Student: The target is a nucleotidyltransferase family protein from Paenibacillus alginolyticus: MIMPKLIEAKSVKCSTIRSLNQSEISAIHDLYPLIVREFGPIEIILFGSKARGDHTEYSDVDLLIFTSAKDNWTNLSKLSSITFDVNIKYGTGLSCKIANVSQWEDPDYFTLPFPKNVREAAINIVL

The starting minibinder has 93 residues: EDKEEEKIKKMYRKLKKKMKKVIKKFKKKAKGFDKDDPKYTLIAEMIKYGEHHFDNIDRFFKEEPKPKKSQKVILRVLKQLDLLFEEIEKFLK

In silico complex, binder last:
């Protein structure tokens, strides 16, 4: 599996990430195999307030799913259904986005505001 | 509890009616769009995404028993749907 060279993210074991509670940790552990079944090999990047440390107790868990799958509405709908089911099971607020590896390797893309903001505080979640 | 669930069902029914109005408005305006217009494609995809969320919530309401913290998840999805419809309506102006 290939992580784009453009993301310098520390690899941190999911269970040790201080901004995540036990329900969120359990949810991510369930989420991973379901997404792999749908999209093949992935890497999960935590970004947003829980990666930066400026979150509240109501903050979503912002997850970027690096995959060879295209970032389109069909695949987003599939990911949303998986995420919905996991969120229901654990009472969590996981928010997942697709990061197509080829797109994130494109210099014209990774300089845009969103990829830049992700890189500033990303955590590569190791299960 | 039961009172909170009934509140959520009311919100859901209200949003479902709003979605139907948005779809009707889109179909009416779609006659004026070129099929290749990216705006038409974008709005159609946003509507399909919203319908997908409604399908998930419909499935949730049919299943028993309800997980304890599930109401919070449903409320987040309903808020996301409300924002989605606001965005679609902006594109339809």
């Amino acid at each position: 599996m290939i992580m784009p060279k453009l993301i310098e993210a520390k690899s941190v074991k999911c269970s040790t990430i201080r901004s995540l509670n036990q329900s969120e940790i359990s949810a991510i552990h369930d989420l991973y195999p379901l997404i792999v079944r749908e999209f093949g090999p992935i890497e999960i990047i935590l970004f947003g307030s829980k990666a930066r440390g400026d979150h509240t107790e109501y903050s979503d868990v912002d997850l970027l799913i690096f995959t060879s799958a295209k970032d389109n509405w069909t695949n987003l709908s599939k990911l949303s259904s998986i995420t919905f089911d996991v969120n229901i099971k654990y009472g969590t607020g996981l928010s997942c986005k697709i990061a197509n590896v080829s797109q994130w390797e494109d210099p014209d893309y990774f300089t845009l505001p969103f990829p830049k903001n992700v890189r500033e505080a990303a955590i590569n979640i190791v299960l | 509890e039961d009172k909170e669930e009934e509140k959520i069902k009311k919100m859901y029914r209200k949003l479902k009616k709003k979605m139907k109005k948005v779809i009707k408005k889109f179909k009416k305006k779609a006659k004026g769009f070129d099929k290749d217009d990216p705006k038409y494609t974008l709005i159609a995809e946003m509507i399909k995404y919203g319908e997908h969320h409604f399908d998930n919530i419909d499935r949730f309401f049919k299943e028993e028993p309800k997980p304890k913290k599930s109401q919070k998840v449903i409320l987040r999805v309903l808020k996301q749907l409300d924002l989605l419809f606001e965005e679609i309506e902006k594109f339809l102006k």

Where do they meet?

Tutor: All the structures and effects here are computed predictions about the interface, not measurements. The binder's second and third helices lie against a target helix and nearby loops. In helix 2, binder E45, M46 and Y49 touch target W73, binder H52 and N56 hydrogen-bond to target S81, and binder R59 forms a salt bridge with target D85. Binder I57, F60, P67, S70, V73, I74 and V77 cover the hydrophobic target pair F84 and I88. From helix 3, binder R76 pairs with target D60. From here on, residues are the binder's unless I call them the target's.

Student: Do N56->E and F60->V reduce affinity?

Tutor: Yes, they reduce predicted affinity. Both helix 2 positions keep their partners, but E56 puts a negative charge near target D85, and valine offers target F84 and I88 less surface than phenylalanine. Either could be responsible.

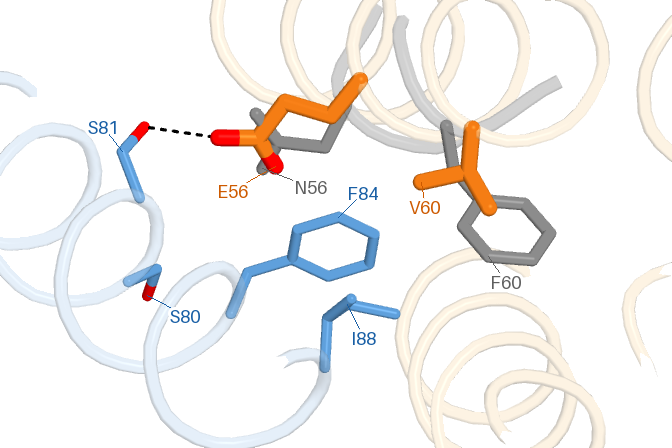
N56->E and F60->V near target S81, F84 and I88, with old side chains gray, new ones orange and target residues blue. The close-ups each come from a single predicted structure, whose polar contacts are dashed; the text counts only contacts that most of the models share.

Student: Is K9->V with S70->A harmful or helpful?

Tutor: Neither, apparently: predicted binding is about the same, so the parent sequence stays. Position 9, in helix 1, has no lasting target contact, and alanine at 70 touches target I88 as serine does.

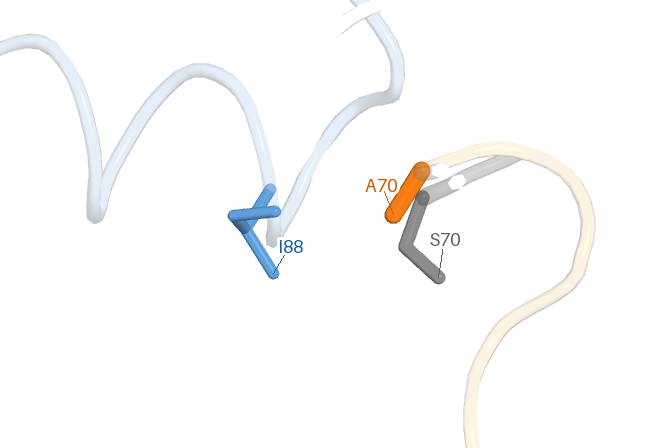
S70->A beside target I88.

Student: Would L42->V and R76->P make this binder worse at binding the target, or better?

Tutor: Much worse, in the prediction. L42 only grazes target W73, so valine has little to lose there. Proline, however, removes the salt bridge to target D60, and the binder shifts position. It may also distort helix 3, since it cannot donate a backbone hydrogen bond.

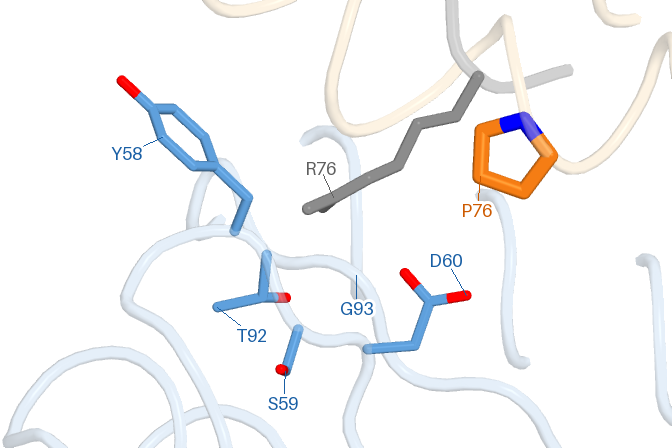
R76->P near target Y58, D60 and G93.

Student: With E45->A and R76->T, would the binder hold on more firmly?

Tutor: No, it is expected to hold far less firmly. Alanine still touches target W73 but loses the hydrogen bond, and threonine gives up target D60. That salt bridge is missing from this variant and the previous one, which suggests it matters, though neither isolates it.

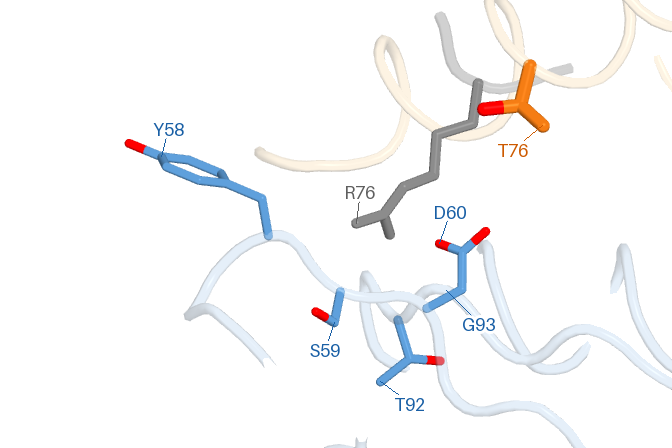
R76->T near target Y58, D60 and G93.

Student: In what direction, if any, would H52->T and I74->W move binding?

Tutor: Downward, as modelled. The shorter threonine loses histidine's hydrogen bonds to target S81 and the backbone of target S77. I74 rests against target F84 and I88, whereas tryptophan only skims the latter, perhaps because its large ring fits poorly.

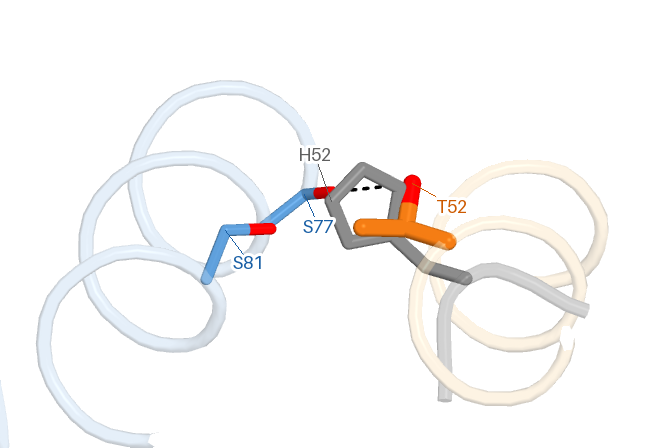
H52->T beside target S77 and S81.

Student: Do Y49->E and D55->K lower affinity?

Tutor: No, they raise predicted affinity, and this variant becomes the parent sequence. Y49 lies against target W73 and L76, while glutamate hardly reaches the tryptophan, which K48 and H52 now touch. Neither residue at 55 has a stable target contact here. Rearrangement along helix 2 may help, but the contacts don't clearly explain the gain.

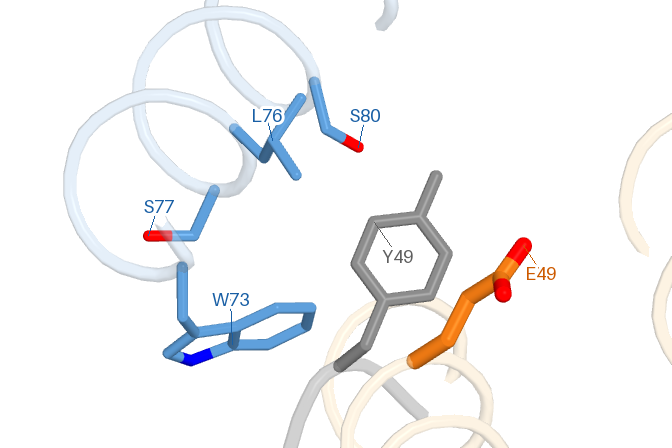
Y49->E near target W73 and L76.

Student: Are K72->S and V73->Q harmful or helpful?

Tutor: Very harmful, the prediction says. In helix 3, serine loses lysine's hydrogen bond to the backbone of target G91. Glutamine loses valine's contact with target N87 and brings a polar group toward target I88, where a small hydrophobic residue probably fits better. H52 also loses its hydrogen bonds to the target.

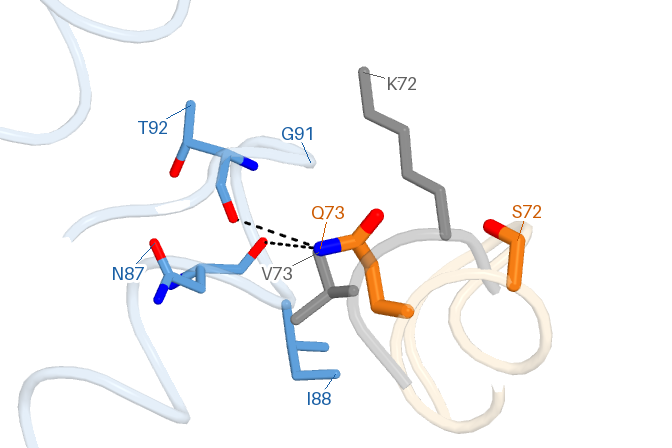
K72->S and V73->Q near target N87, I88 and G91.

Student: Hypothetically, would E49->M and V77->W make a worse binder or a better one?

Tutor: A far worse one, by prediction. The variant cannot be placed reliably on the target, so its contacts are unknown. E49 is peripheral, but V77 sits against target F84, and tryptophan may be too bulky there.

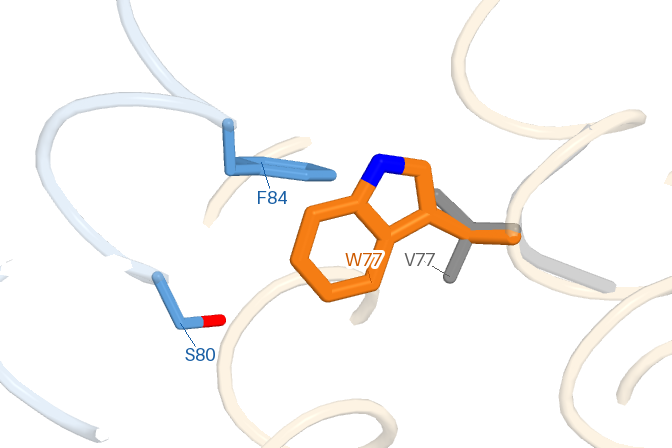
V77->W near target S80 and F84, with the variant laid onto the parent sequence's pose.

Student: Would H52->L and K72->Q give a firmer hold?

Tutor: Yes, a firmer predicted hold, and both join the parent sequence. Leucine gives up histidine's hydrogen bonds but keeps touching target W73 and S77 and adds target S80. Glutamine retains the bond to the backbone of target G91. Meanwhile N56 switches its hydrogen bond from target S81 to target S80, R59 takes up target S81, and R76 bonds to the backbone of target Y58. Leucine may let its polar neighbours settle better, though the two substitutions aren't separated.

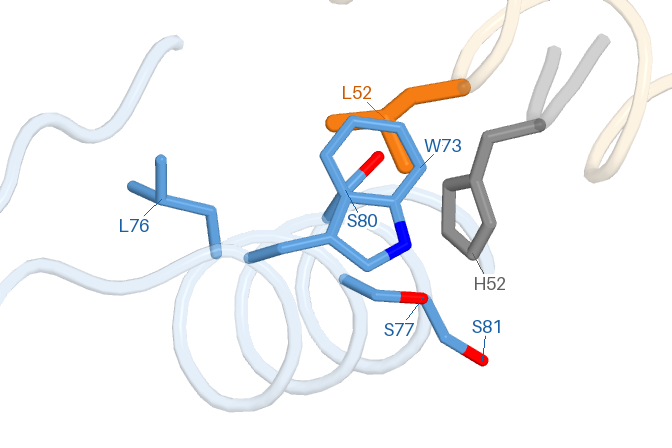
H52->L among target W73, S77, S80 and S81.

Student: Which way would N56->E and P67->N move binding?

Tutor: Sharply downward, as computed. Glutamate keeps the hydrogen bond to target S80 and the contact with target F84, though its charge may be unwelcome. Replacing the loop proline removes its contact with target I88, and S70 loses that contact too.

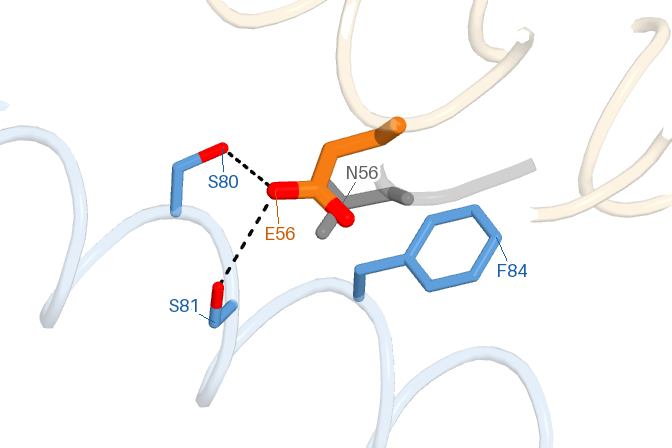
N56->E near target S80, S81 and F84.

Student: Does E51->D with N56->E reduce affinity?

Tutor: Yes, predicted affinity falls greatly, and no dependable binding arrangement emerges. E51 has no regular target partner, whereas N56 meets target S80 and F84. All three variants containing E56 fare worse, so I infer that an acid suits this spot near target D85 poorly.

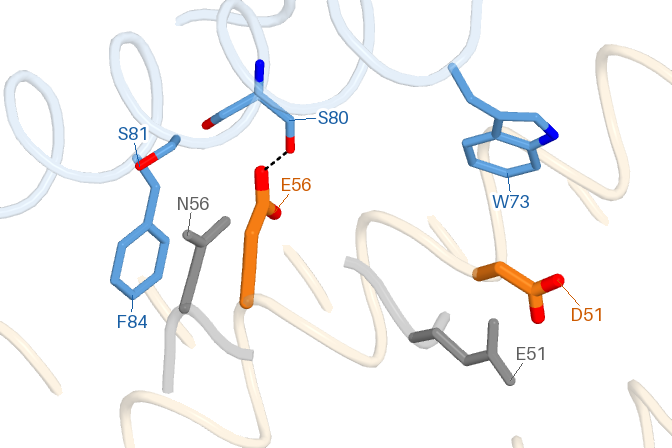
E51->D and N56->E near target W73, S80 and F84.

Student: Is K48->Q with S70->A helpful or harmful?

Tutor: Harmful, going by the prediction. Glutamine touches target W73 as lysine does, but alanine loses hold of target I88. In the earlier, neutral variant, A70 keeps that contact, so its effect may depend on the surrounding sequence.

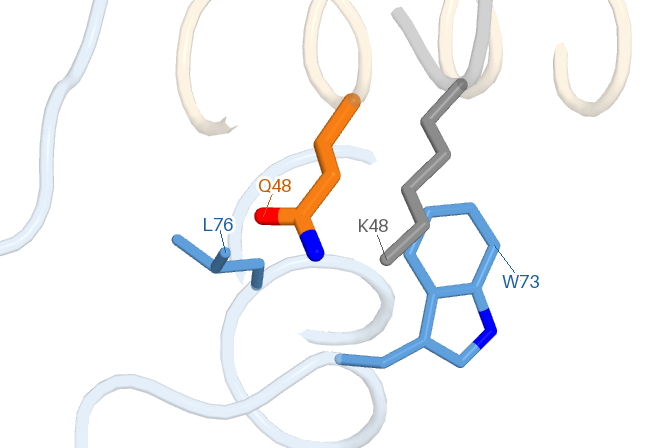
K48->Q beside target W73 and L76.

Student: And would K48->Q with P38->A bind worse or better?

Tutor: Neither, as modelled, and the parent sequence stays. Position 38 has no lasting target contact either way, and Q48 again touches target W73. That points toward S70->A as the previous variant's problem, without proving it.

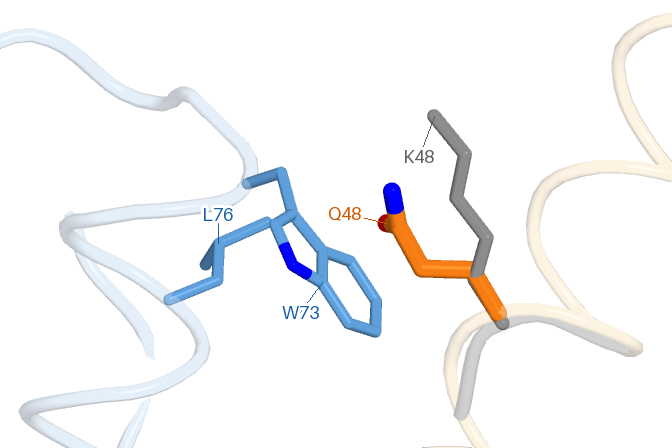
K48->Q with target W73 and L76.

Student: With E51->Y and V73->Y, would the binder hold more tightly?

Tutor: No, less tightly, the model predicts. Y51 gains only a glancing contact with target W73. Y73 reaches target F84 and hydrogen-bonds to target N87, but leaves target G91, while R76 comes off target G93. Despite its new contacts, the ring may keep helix 3 from settling against that loop.

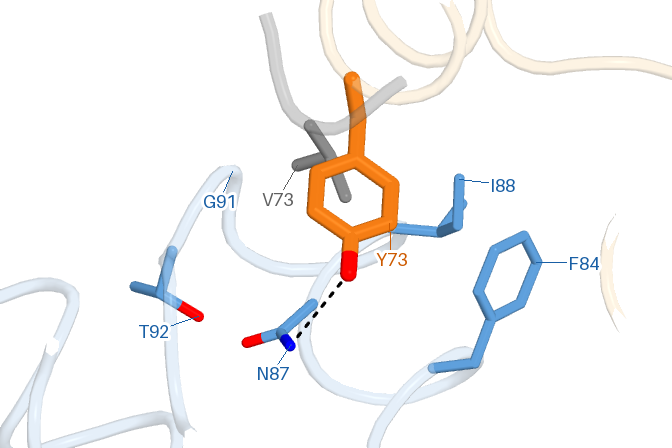
V73->Y near target F84, N87, I88 and G91.

Student: Where would V73->Q and R76->Q take binding?

Tutor: Steeply downward, in the prediction. Q73 again loses target N87, and Q76 keeps none of arginine's contacts with target Y58, D60 and G93. Glutamine is polar, but lacks the charge for a salt bridge. F60 also loses target I88, and both substitutions may contribute.

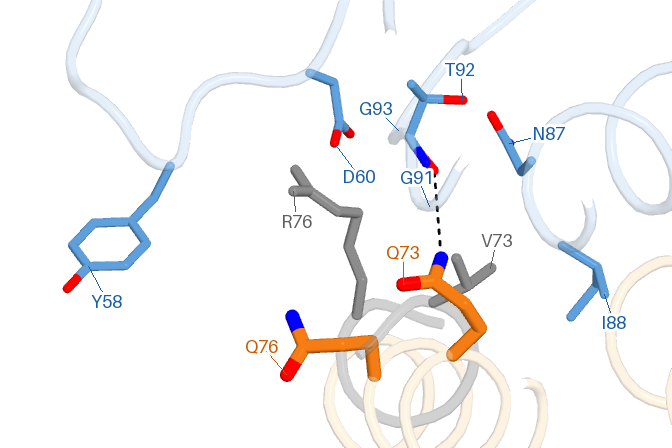
V73->Q and R76->Q near target Y58, D60, N87 and I88.

Student: Do K55->R and S70->D weaken binding?

Tutor: Yes, they are predicted to. In the current parent sequence K55 hydrogen-bonds to target S77, and arginine does likewise. Aspartate still touches target I88, but a charge beside that hydrophobic side chain is plausibly costly. P67 also loses target I88, and R76 its bond to target Y58.

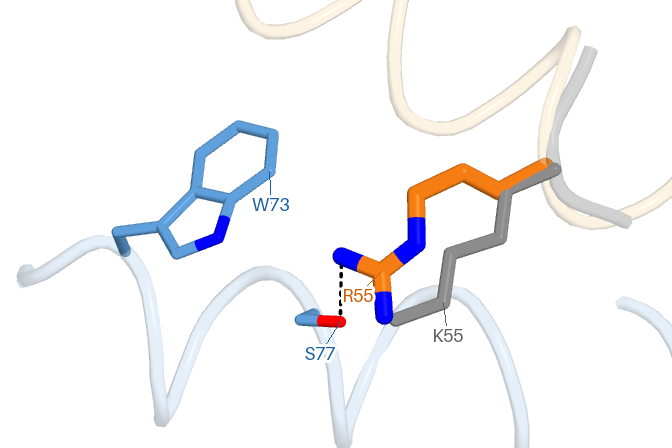
K55->R near target W73 and S77.

Student: Do L52->T and K69->T harm or help?

Tutor: They harm modelled binding. Loop position 69 only brushes the target with either residue. T52 keeps target S77 but loses target W73 and S80, while N56 returns to target S81 and R59 loses its bond there. This reverses the helix 2 rearrangement seen with leucine, supporting the idea that leucine promotes it.

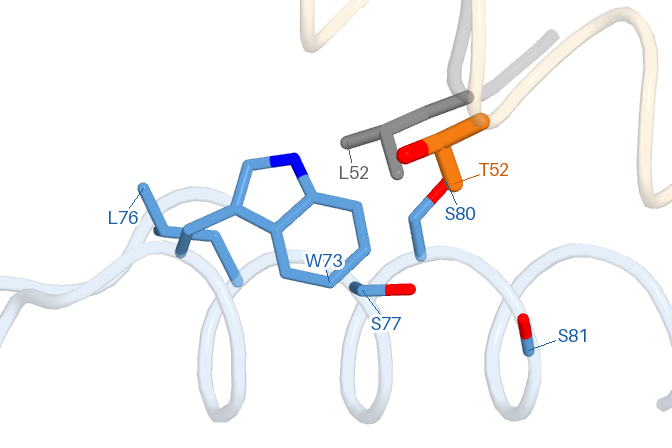
L52->T among target W73, S77, S80 and S81.

Student: Hypothetically, would R59->E and F60->L leave us with a worse binder for this target, or a better one?

Tutor: Far worse, as computed, with no trustworthy placement of the binder. Glutamate would put a like charge where arginine pairs with target D85, and leucine removes the aromatic ring against target F84 and I88. Both are plausible causes, but the variant's own contacts are unknown.

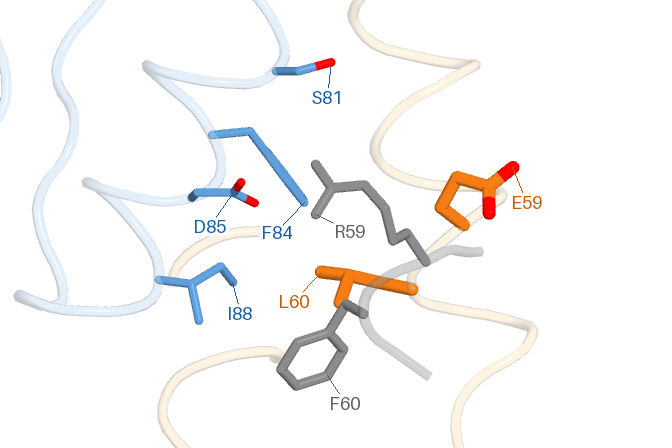
R59->E and F60->L near target S81, F84, D85 and I88.

Student: Given Q72->F and R76->G, would the binder grip more firmly?

Tutor: No, its expected grip is weaker. Phenylalanine's side chain cannot hydrogen-bond to the backbone of target G91, and glycine has none to reach target Y58, D60 or G93. Helix 3 probably suffers from losing these ties to the target's loops.

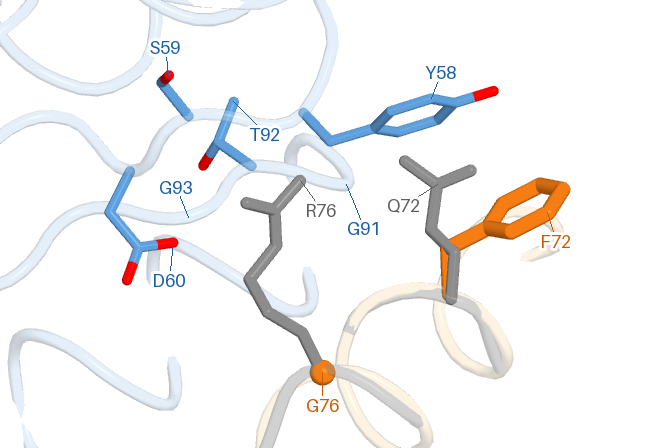
Q72->F and R76->G near target Y58, D60, G91 and G93.

Student: Which design comes out best overall?

Tutor: The one carrying Y49->E, H52->L, D55->K and K72->Q. Its interface is modelled with confidence, and it is predicted to bind far better than the start: EDKEEEKIKKMYRKLKKKMKKVIKKFKKKAKGFDKDDPKYTLIAEMIKEGELHFKNIDRFFKEEPKPKKSQQVILRVLKQLDLLFEEIEKFLK

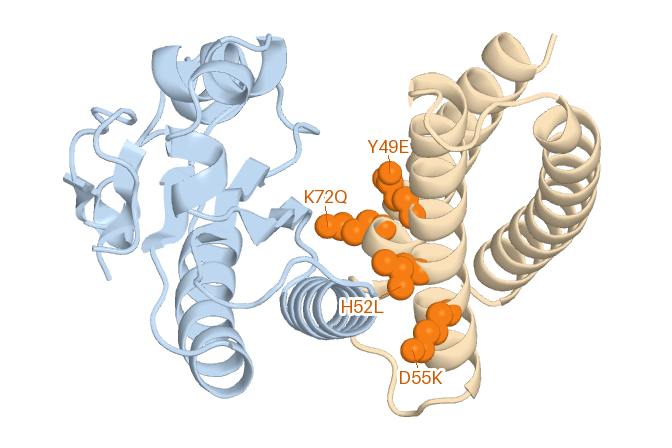
The final complex, with the target pale blue, the binder pale orange and side chains that differ from the start as orange spheres.

Student: So what does this target want from a binder?

Tutor: The predictions favor a hydrophobic centre with matched charges on either side, though paired substitutions leave each position's share uncertain. F60, V73, I74 and V77 cover target F84 and I88, with P67 and S70 at the edge. That suggests an aromatic ring at 60 and modest aliphatic side chains at 73, 74 and 77. Arginines at 59 and 76 meet target D85 and D60.

Along the target helix, the predictions favor leucine at 52 against target W73, S77 and S80, with K55 and neutral N56 hydrogen-bonding to the target's serines. Position 72 appears to need a long hydrogen-bond donor, glutamine or lysine, for the backbone of target G91, and position 48 seems to accept either of those against target W73.

They disfavor variants with acids at 56, 59 or 70, large rings at 73, 74 or 77, glutamine at 73, threonine at 52, or any of the tested replacements for R76.